# Nanobody design against the transcriptional corepressor LEUNIG

Target sequence (LEUNIG): MQGHAKDIQSVCWDSAGDYLASVSEDAVRIWSFTSGQDGEFVNELNCSGNKFQTCVFHPAHPSLLVIGCYESLELWDIREKNAMTFNNAHDGLIAALAASSATGKVASVSHDRLVKLWK

Starting nanobody, numbered sequentially along the chain: QVQLVESGGGLVQAGGSLRLSCAASESNVIIELMGWFRQAPGPEREFVATILTSGGSPYYRNSVKGRFTISRDNAKNTVYLQMNNMKPEDTAVYYCAALVRYRQSDTKIKFYWGQGTQVTVSS

Predicted complex (target, then binder):
Amino acid sequence: MQGHAKDIQSVCWDSAGDYLASVSEDAVRIWSFTSGQDGEFVNELNCSGNKFQTCVFHPAHPSLLVIGCYESLELWDIREKNAMTFNNAHDGLIAALAASSATGKVASVSHDRLVKLWK
Amino acid sequence: QVQLVESGGGLVQAGGSLRLSCAASESNVIIELMGWFRQAPGPEREFVATILTSGGSPYYRNSVKGRFTISRDNAKNTVYLQMNNMKPEDTAVYYCAALVRYRQSDTKIKFYWGQGTQVTVSS
């Protein structure tokens, strides 16, 4: 029986190596490895309809996670309960995200065959 | 309940190589991710490398990129860390870790840790 046991399909580490973000279609979860913590669960963002696909920590904002979904991006400060949604970021599944510390920007790659730059 | 058993630690000269392995022993669980962490003398345990069971590219700490390689054998629930061109600063207790979910439940997912294996790099 296929329940809502969702495999983790993407992970990313913040640049300091303190936080791991794990992405399942139904949730993004944050795990802390800061002093005295050994993978302690910190927070999660639950899917409200747009299944999560991938993520990257924003290169200029340490607590900001950029999450790729079908056609949308979620911008989530991992200290907060809710994210901000950018609808219609692409016309298809966002398959990959990349961050550049040199430019301070995030690139998104979609099945719509486009690459876009953000911020 | 989940057991992680590390092996392969020991003493090596700088520039040398070691291979660590970690076997997970437990049925009725899904291992989502496995990885290696290390703790040198001092307060902080730091991640070294992680790999998803489902595939994809491994993640490496910047200081080990190009020298260390993580790989896995799905049939044995085993992860390996090949450590090449080792440096004295790689000296640490190396811990295997796994992010684990029980098959019949989607409410419990957590990290499990091995006992650690000492790696010492002599100059």

All structures and binding effects here come from computed models of the complex and their scoring, not from measurement.

## Mutant 1

Binder CDR2 residues L52 and Y59 lie against target I8/S10/V11 and C12/W13, respectively, while F111 in CDR3 contacts target L20, W31, F33 and G39. What does L52→I + Y59→E + F111→Y do?

Prediction: Affinity is expected to fall sharply, and no reliable binding geometry emerges. Added polarity near hydrophobic surfaces may be responsible, but the replacements cannot be separated. The starting design remains the parent sequence.

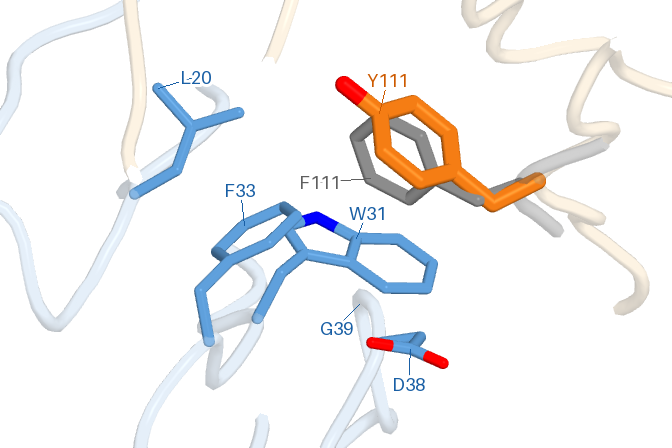
F111→Y overlaid on the earlier pose near target L20, W31 and F33, with the old side chain gray, the new one orange and target residues blue. The close-ups each come from a single predicted structure, whose polar contacts are dashed; the description keeps to bonds found in a majority of the models.

## Mutant 2

K110 in CDR3 only grazes target W31. What follows from K110→Y?

Prediction: Predicted affinity is much lower. The model cannot place the binder confidently, a result that lysine's marginal contact does not explain.

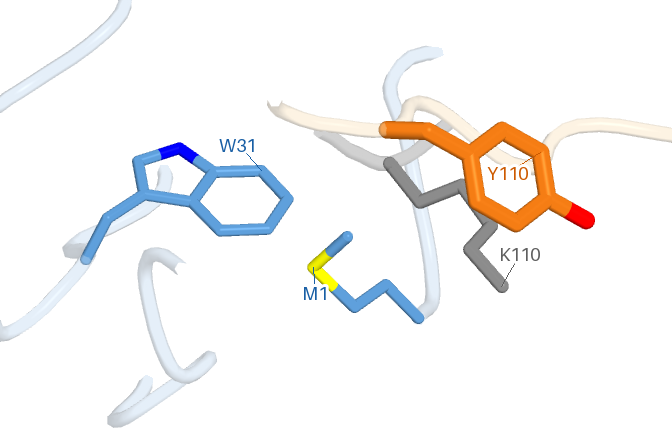
K110→Y with target M1 and W31.

## Mutant 3

In CDR3, L99 touches target I8 and W31, R101 forms a salt bridge with target D7, and F111 covers the target's L20/W31/F33 patch. How does L99→Y + R101→L + F111→G fare?

Prediction: The score is about level, and the parent sequence stays. The binder adopts a different pose: Y99 meets target W13 and F33, L101 meets I8, and the G111 backbone hydrogen-bonds to D38. Tyrosine may partly substitute for the lost ring.

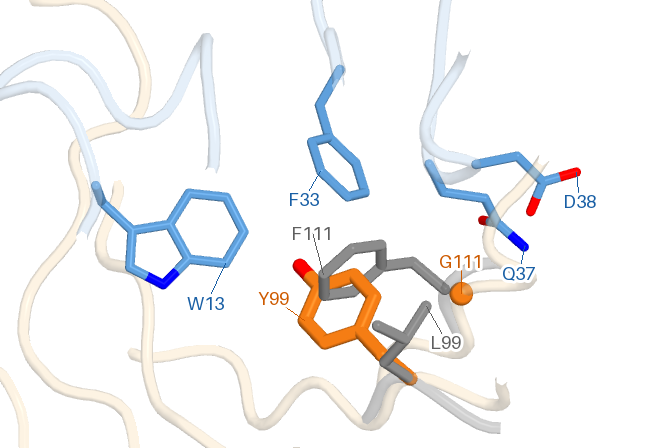
F111→G and L99→Y near target W13, F33 and D38, with the old binder overlaid on the new pose.

## Mutant 4

S54 in CDR2 hydrogen-bonds to the target I8 backbone, K108 in CDR3 has no lasting contact, and F111 rests on the hydrophobic patch. What about S54→Y + K108→P + F111→W?

Prediction: The combination is expected to enhance affinity and becomes the parent sequence. Y54 and P108 make no stable contacts, while W111 retains target L20, W31, F33 and G39. Its larger ring may fill the patch better, although proline could also help by stiffening the loop.

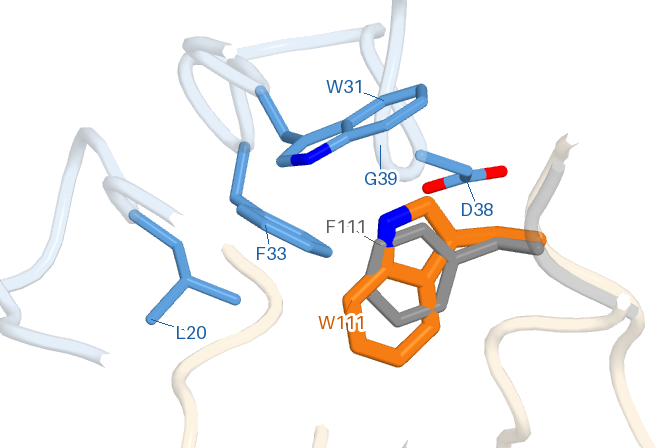
F111→W beside target L20, W31 and F33.

## Mutant 5

Binder W111 now spans target L20, W31, F33 and G39. What is the effect of W111→M?

Prediction: Predicted affinity is lower, so tryptophan stays. Methionine reaches only F33 and G39, suggesting that in this pose a slim hydrophobic chain cannot replace a broad ring.

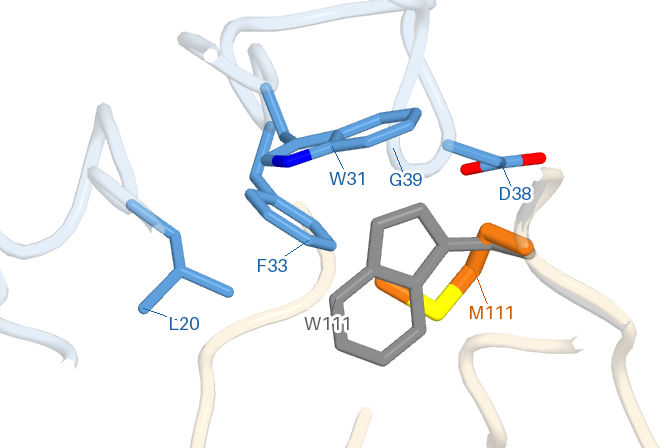
W111→M beside target L20, W31 and F33.

## Mutant 6

T50 in CDR2 contacts and hydrogen-bonds to target W13. L52 lies along target I8, Q9 and S10, and L99 meets I8 and W31. How does T50→Y + L52→S + L99→F compare?

Prediction: It is far inferior by the score, with no trustworthy pose. The added rings could crowd the interface while serine gives up packing, but no single cause is established.

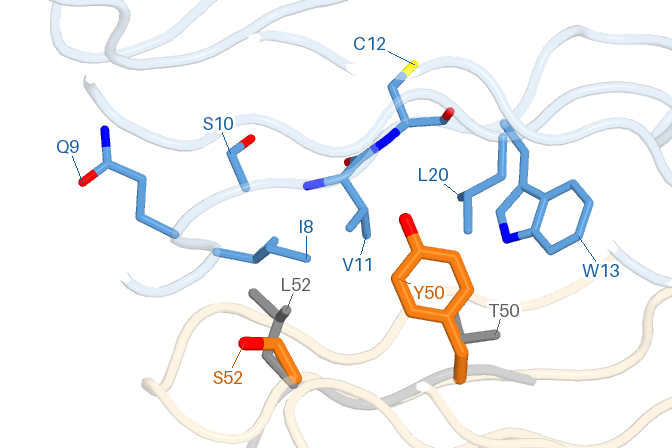
T50→Y and L52→S overlaid on the earlier pose near target I8, V11 and W13.

## Mutant 7

I109 in CDR3 leans on target W31. What happens with I109→E?

Prediction: Expected affinity is essentially unchanged, and isoleucine is kept. Glutamate still touches W31 and also reaches target G3 and H4. The site may be exposed enough to accommodate a charge.

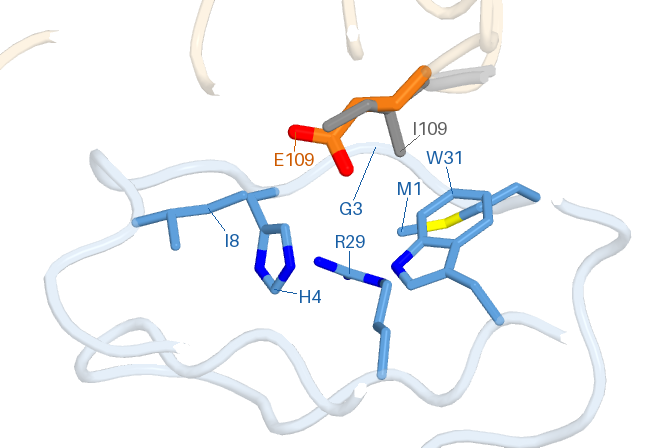
I109→E with target G3, H4 and W31.

## Mutant 8

Binder Y59 sits against target C12 and W13. What does Y59→F change?

Prediction: The score hardly moves, and the parent sequence stands. Phenylalanine preserves both contacts, so the hydroxyl appears dispensable here.

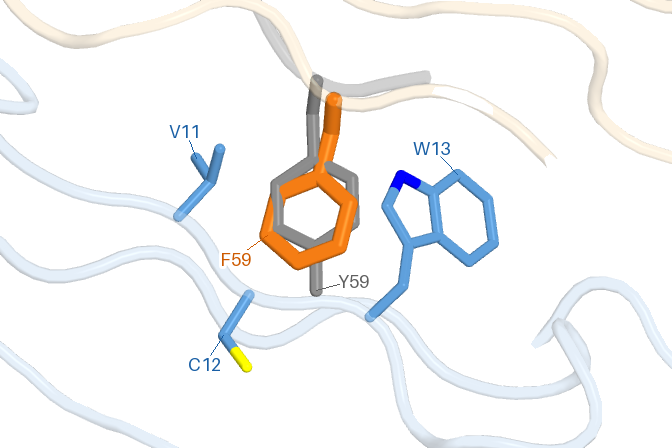
Y59→F next to target V11, C12 and W13.

## Mutant 9

Binder L52 follows the target's I8–S10 stretch, whereas R103 in CDR3 has no persistent contact. What comes of L52→F + R103→I?

Prediction: The pair is expected to hurt binding badly. F52 contacts target S10 and V11 instead, I103 stays unengaged, and binder T50 loses its hydrogen bond to W13. The bulky ring may disturb the CDR2 fit, though R103→I could contribute.

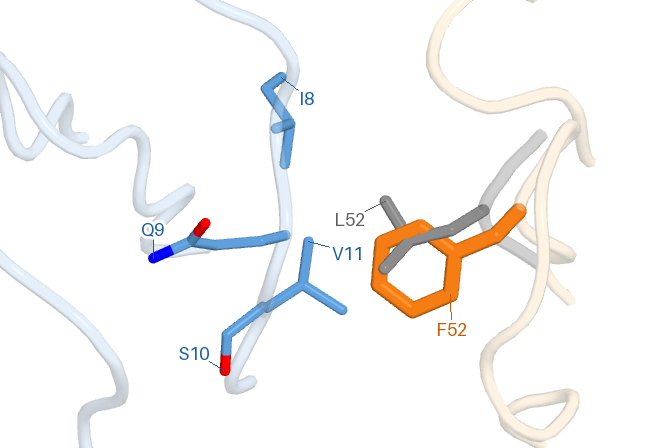
L52→F along target I8, Q9, S10 and V11.

## Mutant 10

The ring of binder Y59 still touches target C12 and W13. How does Y59→G perform?

Prediction: Predicted affinity is about the same, and tyrosine is retained. Glycine has no steady contact, which suggests that this packing contributes little.

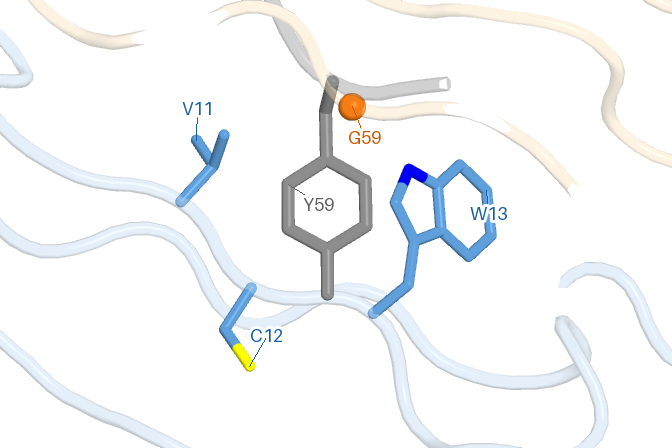
Y59→G next to target V11, C12 and W13.

## Mutant 11

T53 in CDR2 makes no consistent contact with the target. What does T53→V do?

Prediction: It is expected neither to help nor to hurt, and is not adopted. Valine is similarly shaped and also stays clear of the target.

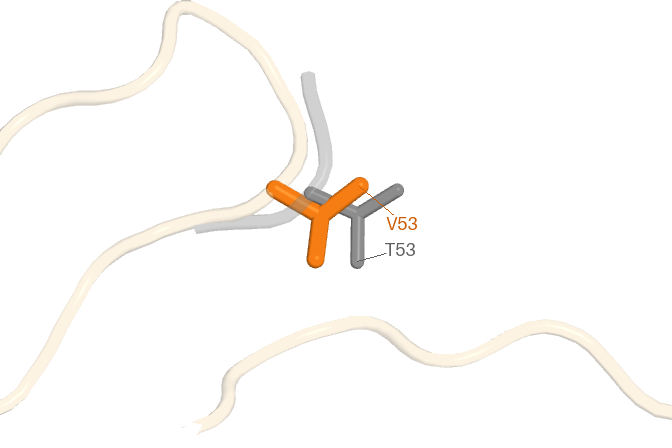
T53→V, with no target residue close enough to draw.

## Mutant 12

Binder L99, I109 and W111 all touch target W31, with L99 also on I8 and W111 on L20, F33 and G39. What results from L99→Q + I109→F + W111→F?

Prediction: Expected affinity drops steeply. Q99 only brushes I8 and W31, F109 contacts both, F111 keeps tryptophan's partners, and the T50 hydrogen bond disappears. A polar residue at 99 and a smaller ring at 111 are both plausible costs.

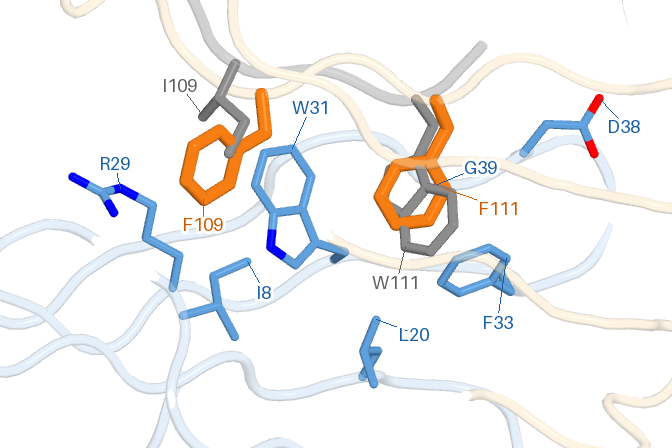
W111→F and I109→F near target I8, L20, W31 and F33.

## Mutant 13

Binder L52 rests on target I8, Q9 and S10. What is the outcome of L52→T?

Prediction: The mutant scores much like the parent sequence, which stays. T52 skims target I8 and V11, and binder Y54 gains contact with D7. The T50 hydrogen bond and R101 salt bridge both vanish, so neither seems essential.

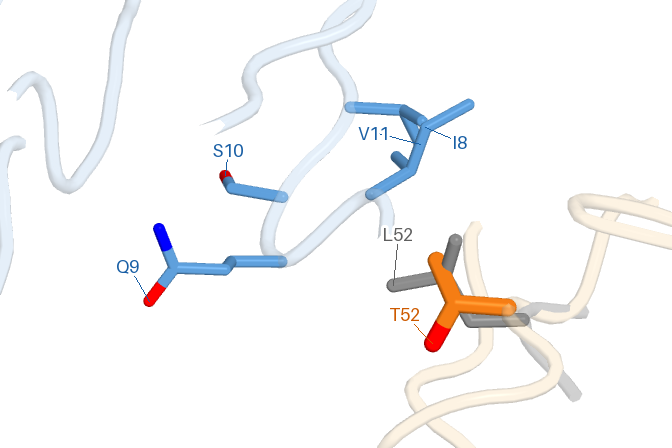
L52→T along target I8, Q9, S10 and V11.

## Mutant 14

E32 in CDR1 touches target D7 and I8 and hydrogen-bonds to the I8 backbone, placing its negative charge near D7's. L99 contacts I8 and W31, and I109 contacts W31. How does E32→W + L99→Y + I109→H fare?

Prediction: Predicted affinity is far lower. W32 and Y99 keep their packing partners, but the backbone hydrogen bond is lost and H109 scarcely reaches W31. Binder R101 loses its salt bridge, while E44 gains a hydrogen bond to target S35. The large rings may fit poorly around I8.

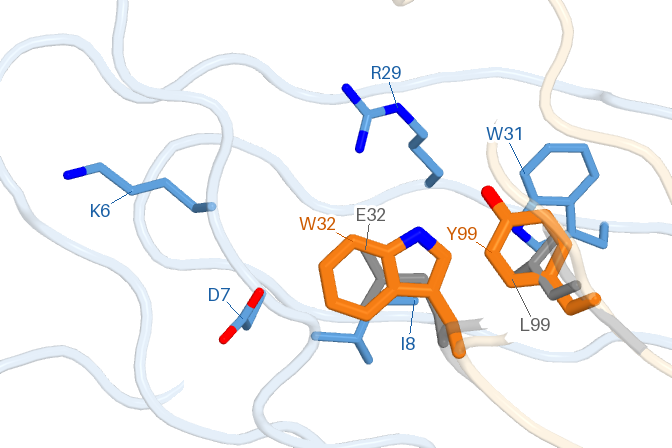
E32→W and L99→Y near target D7, I8 and W31.

## Mutant 15

Binder T50 both touches and hydrogen-bonds to target W13. What follows from T50→M?

Prediction: This replacement is expected to help and enters the parent sequence. M50 contacts W13 and extends to target L20, and that hydrophobic reach probably outweighs the lost hydrogen bond. Binder Y59 trades W13 packing for a hydrogen bond to the target V11 backbone, while binder L33 and F47 lose contact with V11 and G17, respectively.

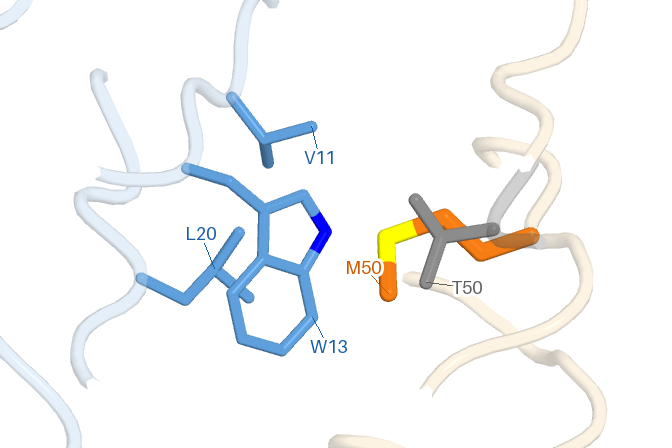
T50→M with target V11, W13 and L20.

## Mutant 16

In this parent sequence, L99 lies against target W31. What does L99→K do?

Prediction: Lysine is expected to reduce affinity greatly, and the pose becomes uncertain. Burying a charge at this hydrophobic site is the likely penalty.

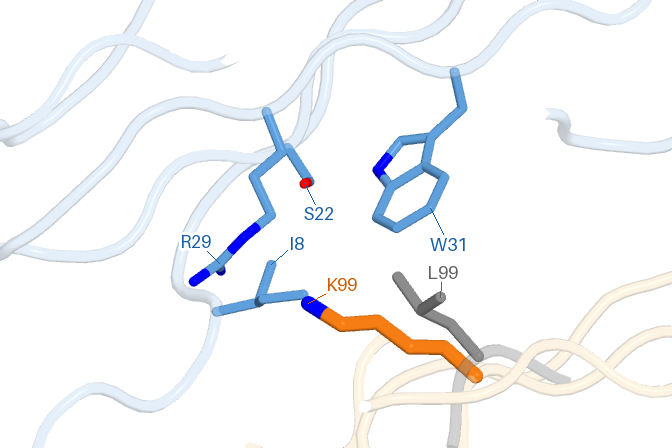
L99→K overlaid on the earlier pose near target I8, S22, R29 and W31.

## Mutant 17

Binder L52 now touches target I8 and Q9, Y54 touches M1, and W111 covers L20, W31, F33 and G39. How does L52→Q + Y54→F + W111→Y compare?

Prediction: The mutant is markedly inferior by the score and lacks a dependable pose. Tyrosine's hydroxyl may suit the hydrophobic patch poorly, but both mutants introducing Y111 also alter position 52, so the cause remains open.

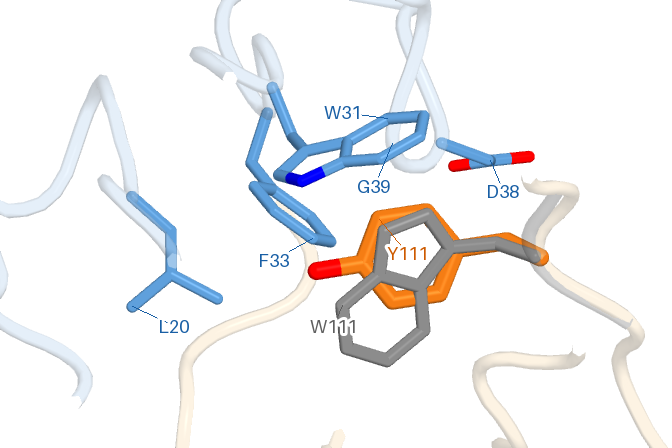
W111→Y overlaid on the earlier pose near target L20, W31 and F33.

## Mutant 18

Binder E32 packs against target I8 and hydrogen-bonds to its backbone, close to the like-charged D7. G55 in CDR2 has no regular contact. What happens with E32→Q + G55→N?

Prediction: Predicted affinity is higher, and both replacements are kept. Q32 preserves the I8 interactions and now touches and hydrogen-bonds to D7, while N55 hydrogen-bonds to the target Q9 backbone. Relieved repulsion and the new bonds could each contribute.

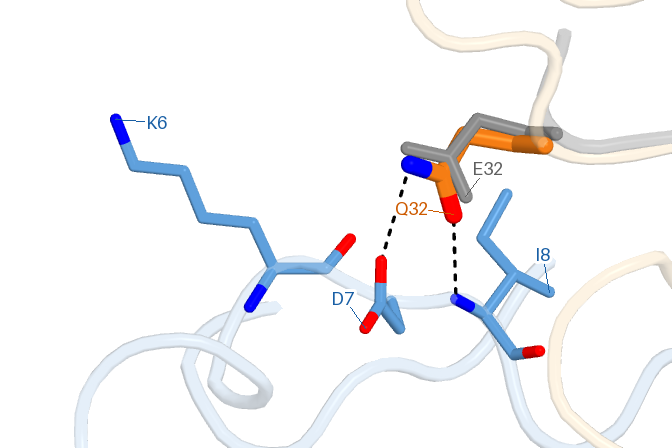
E32→Q beside target K6, D7 and I8.

## What this target wants from a binder

The best design is mutant 18, carrying E32→Q + T50→M + S54→Y + G55→N + K108→P + F111→W. Its modelled interface is confident, and its predicted affinity is far above that of the starting design.

Final sequence: QVQLVESGGGLVQAGGSLRLSCAASESNVIIQLMGWFRQAPGPEREFVAMILTYNGSPYYRNSVKGRFTISRDNAKNTVYLQMNNMKPEDTAVYYCAALVRYRQSDTPIKWYWGQGTQVTVSS

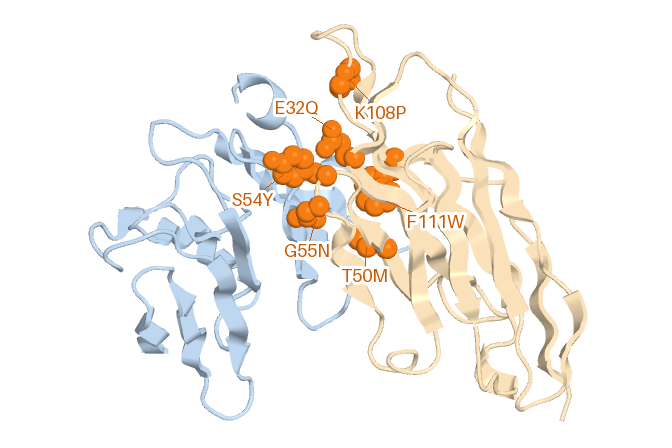
The final complex, with the target pale blue, the binder pale orange and side chains that differ from the start as orange spheres.

The predictions favor hydrophobic coverage of target W13, L20, W31 and F33: a broad ring at binder position 111, methionine at 50 and leucine at 99. Framework residues complete this surface, with F37 and F47 on target W13 and W113 on F33, while R45 forms a salt bridge with target D38. These framework positions were never varied.

Along target D7–V11, the models favor neutral hydrogen-bonding side chains, Q32 and N55, although these were introduced together. Binder L52 and Y54 add packing there. Positions 53, 59 and 109 appear tolerant of the single replacements tried.

The predictions argue against lysine at 99, tyrosine at 110 and methionine at 111. More tentatively, they disfavor a negative charge facing target D7, a large ring at 52 and tyrosine at 111.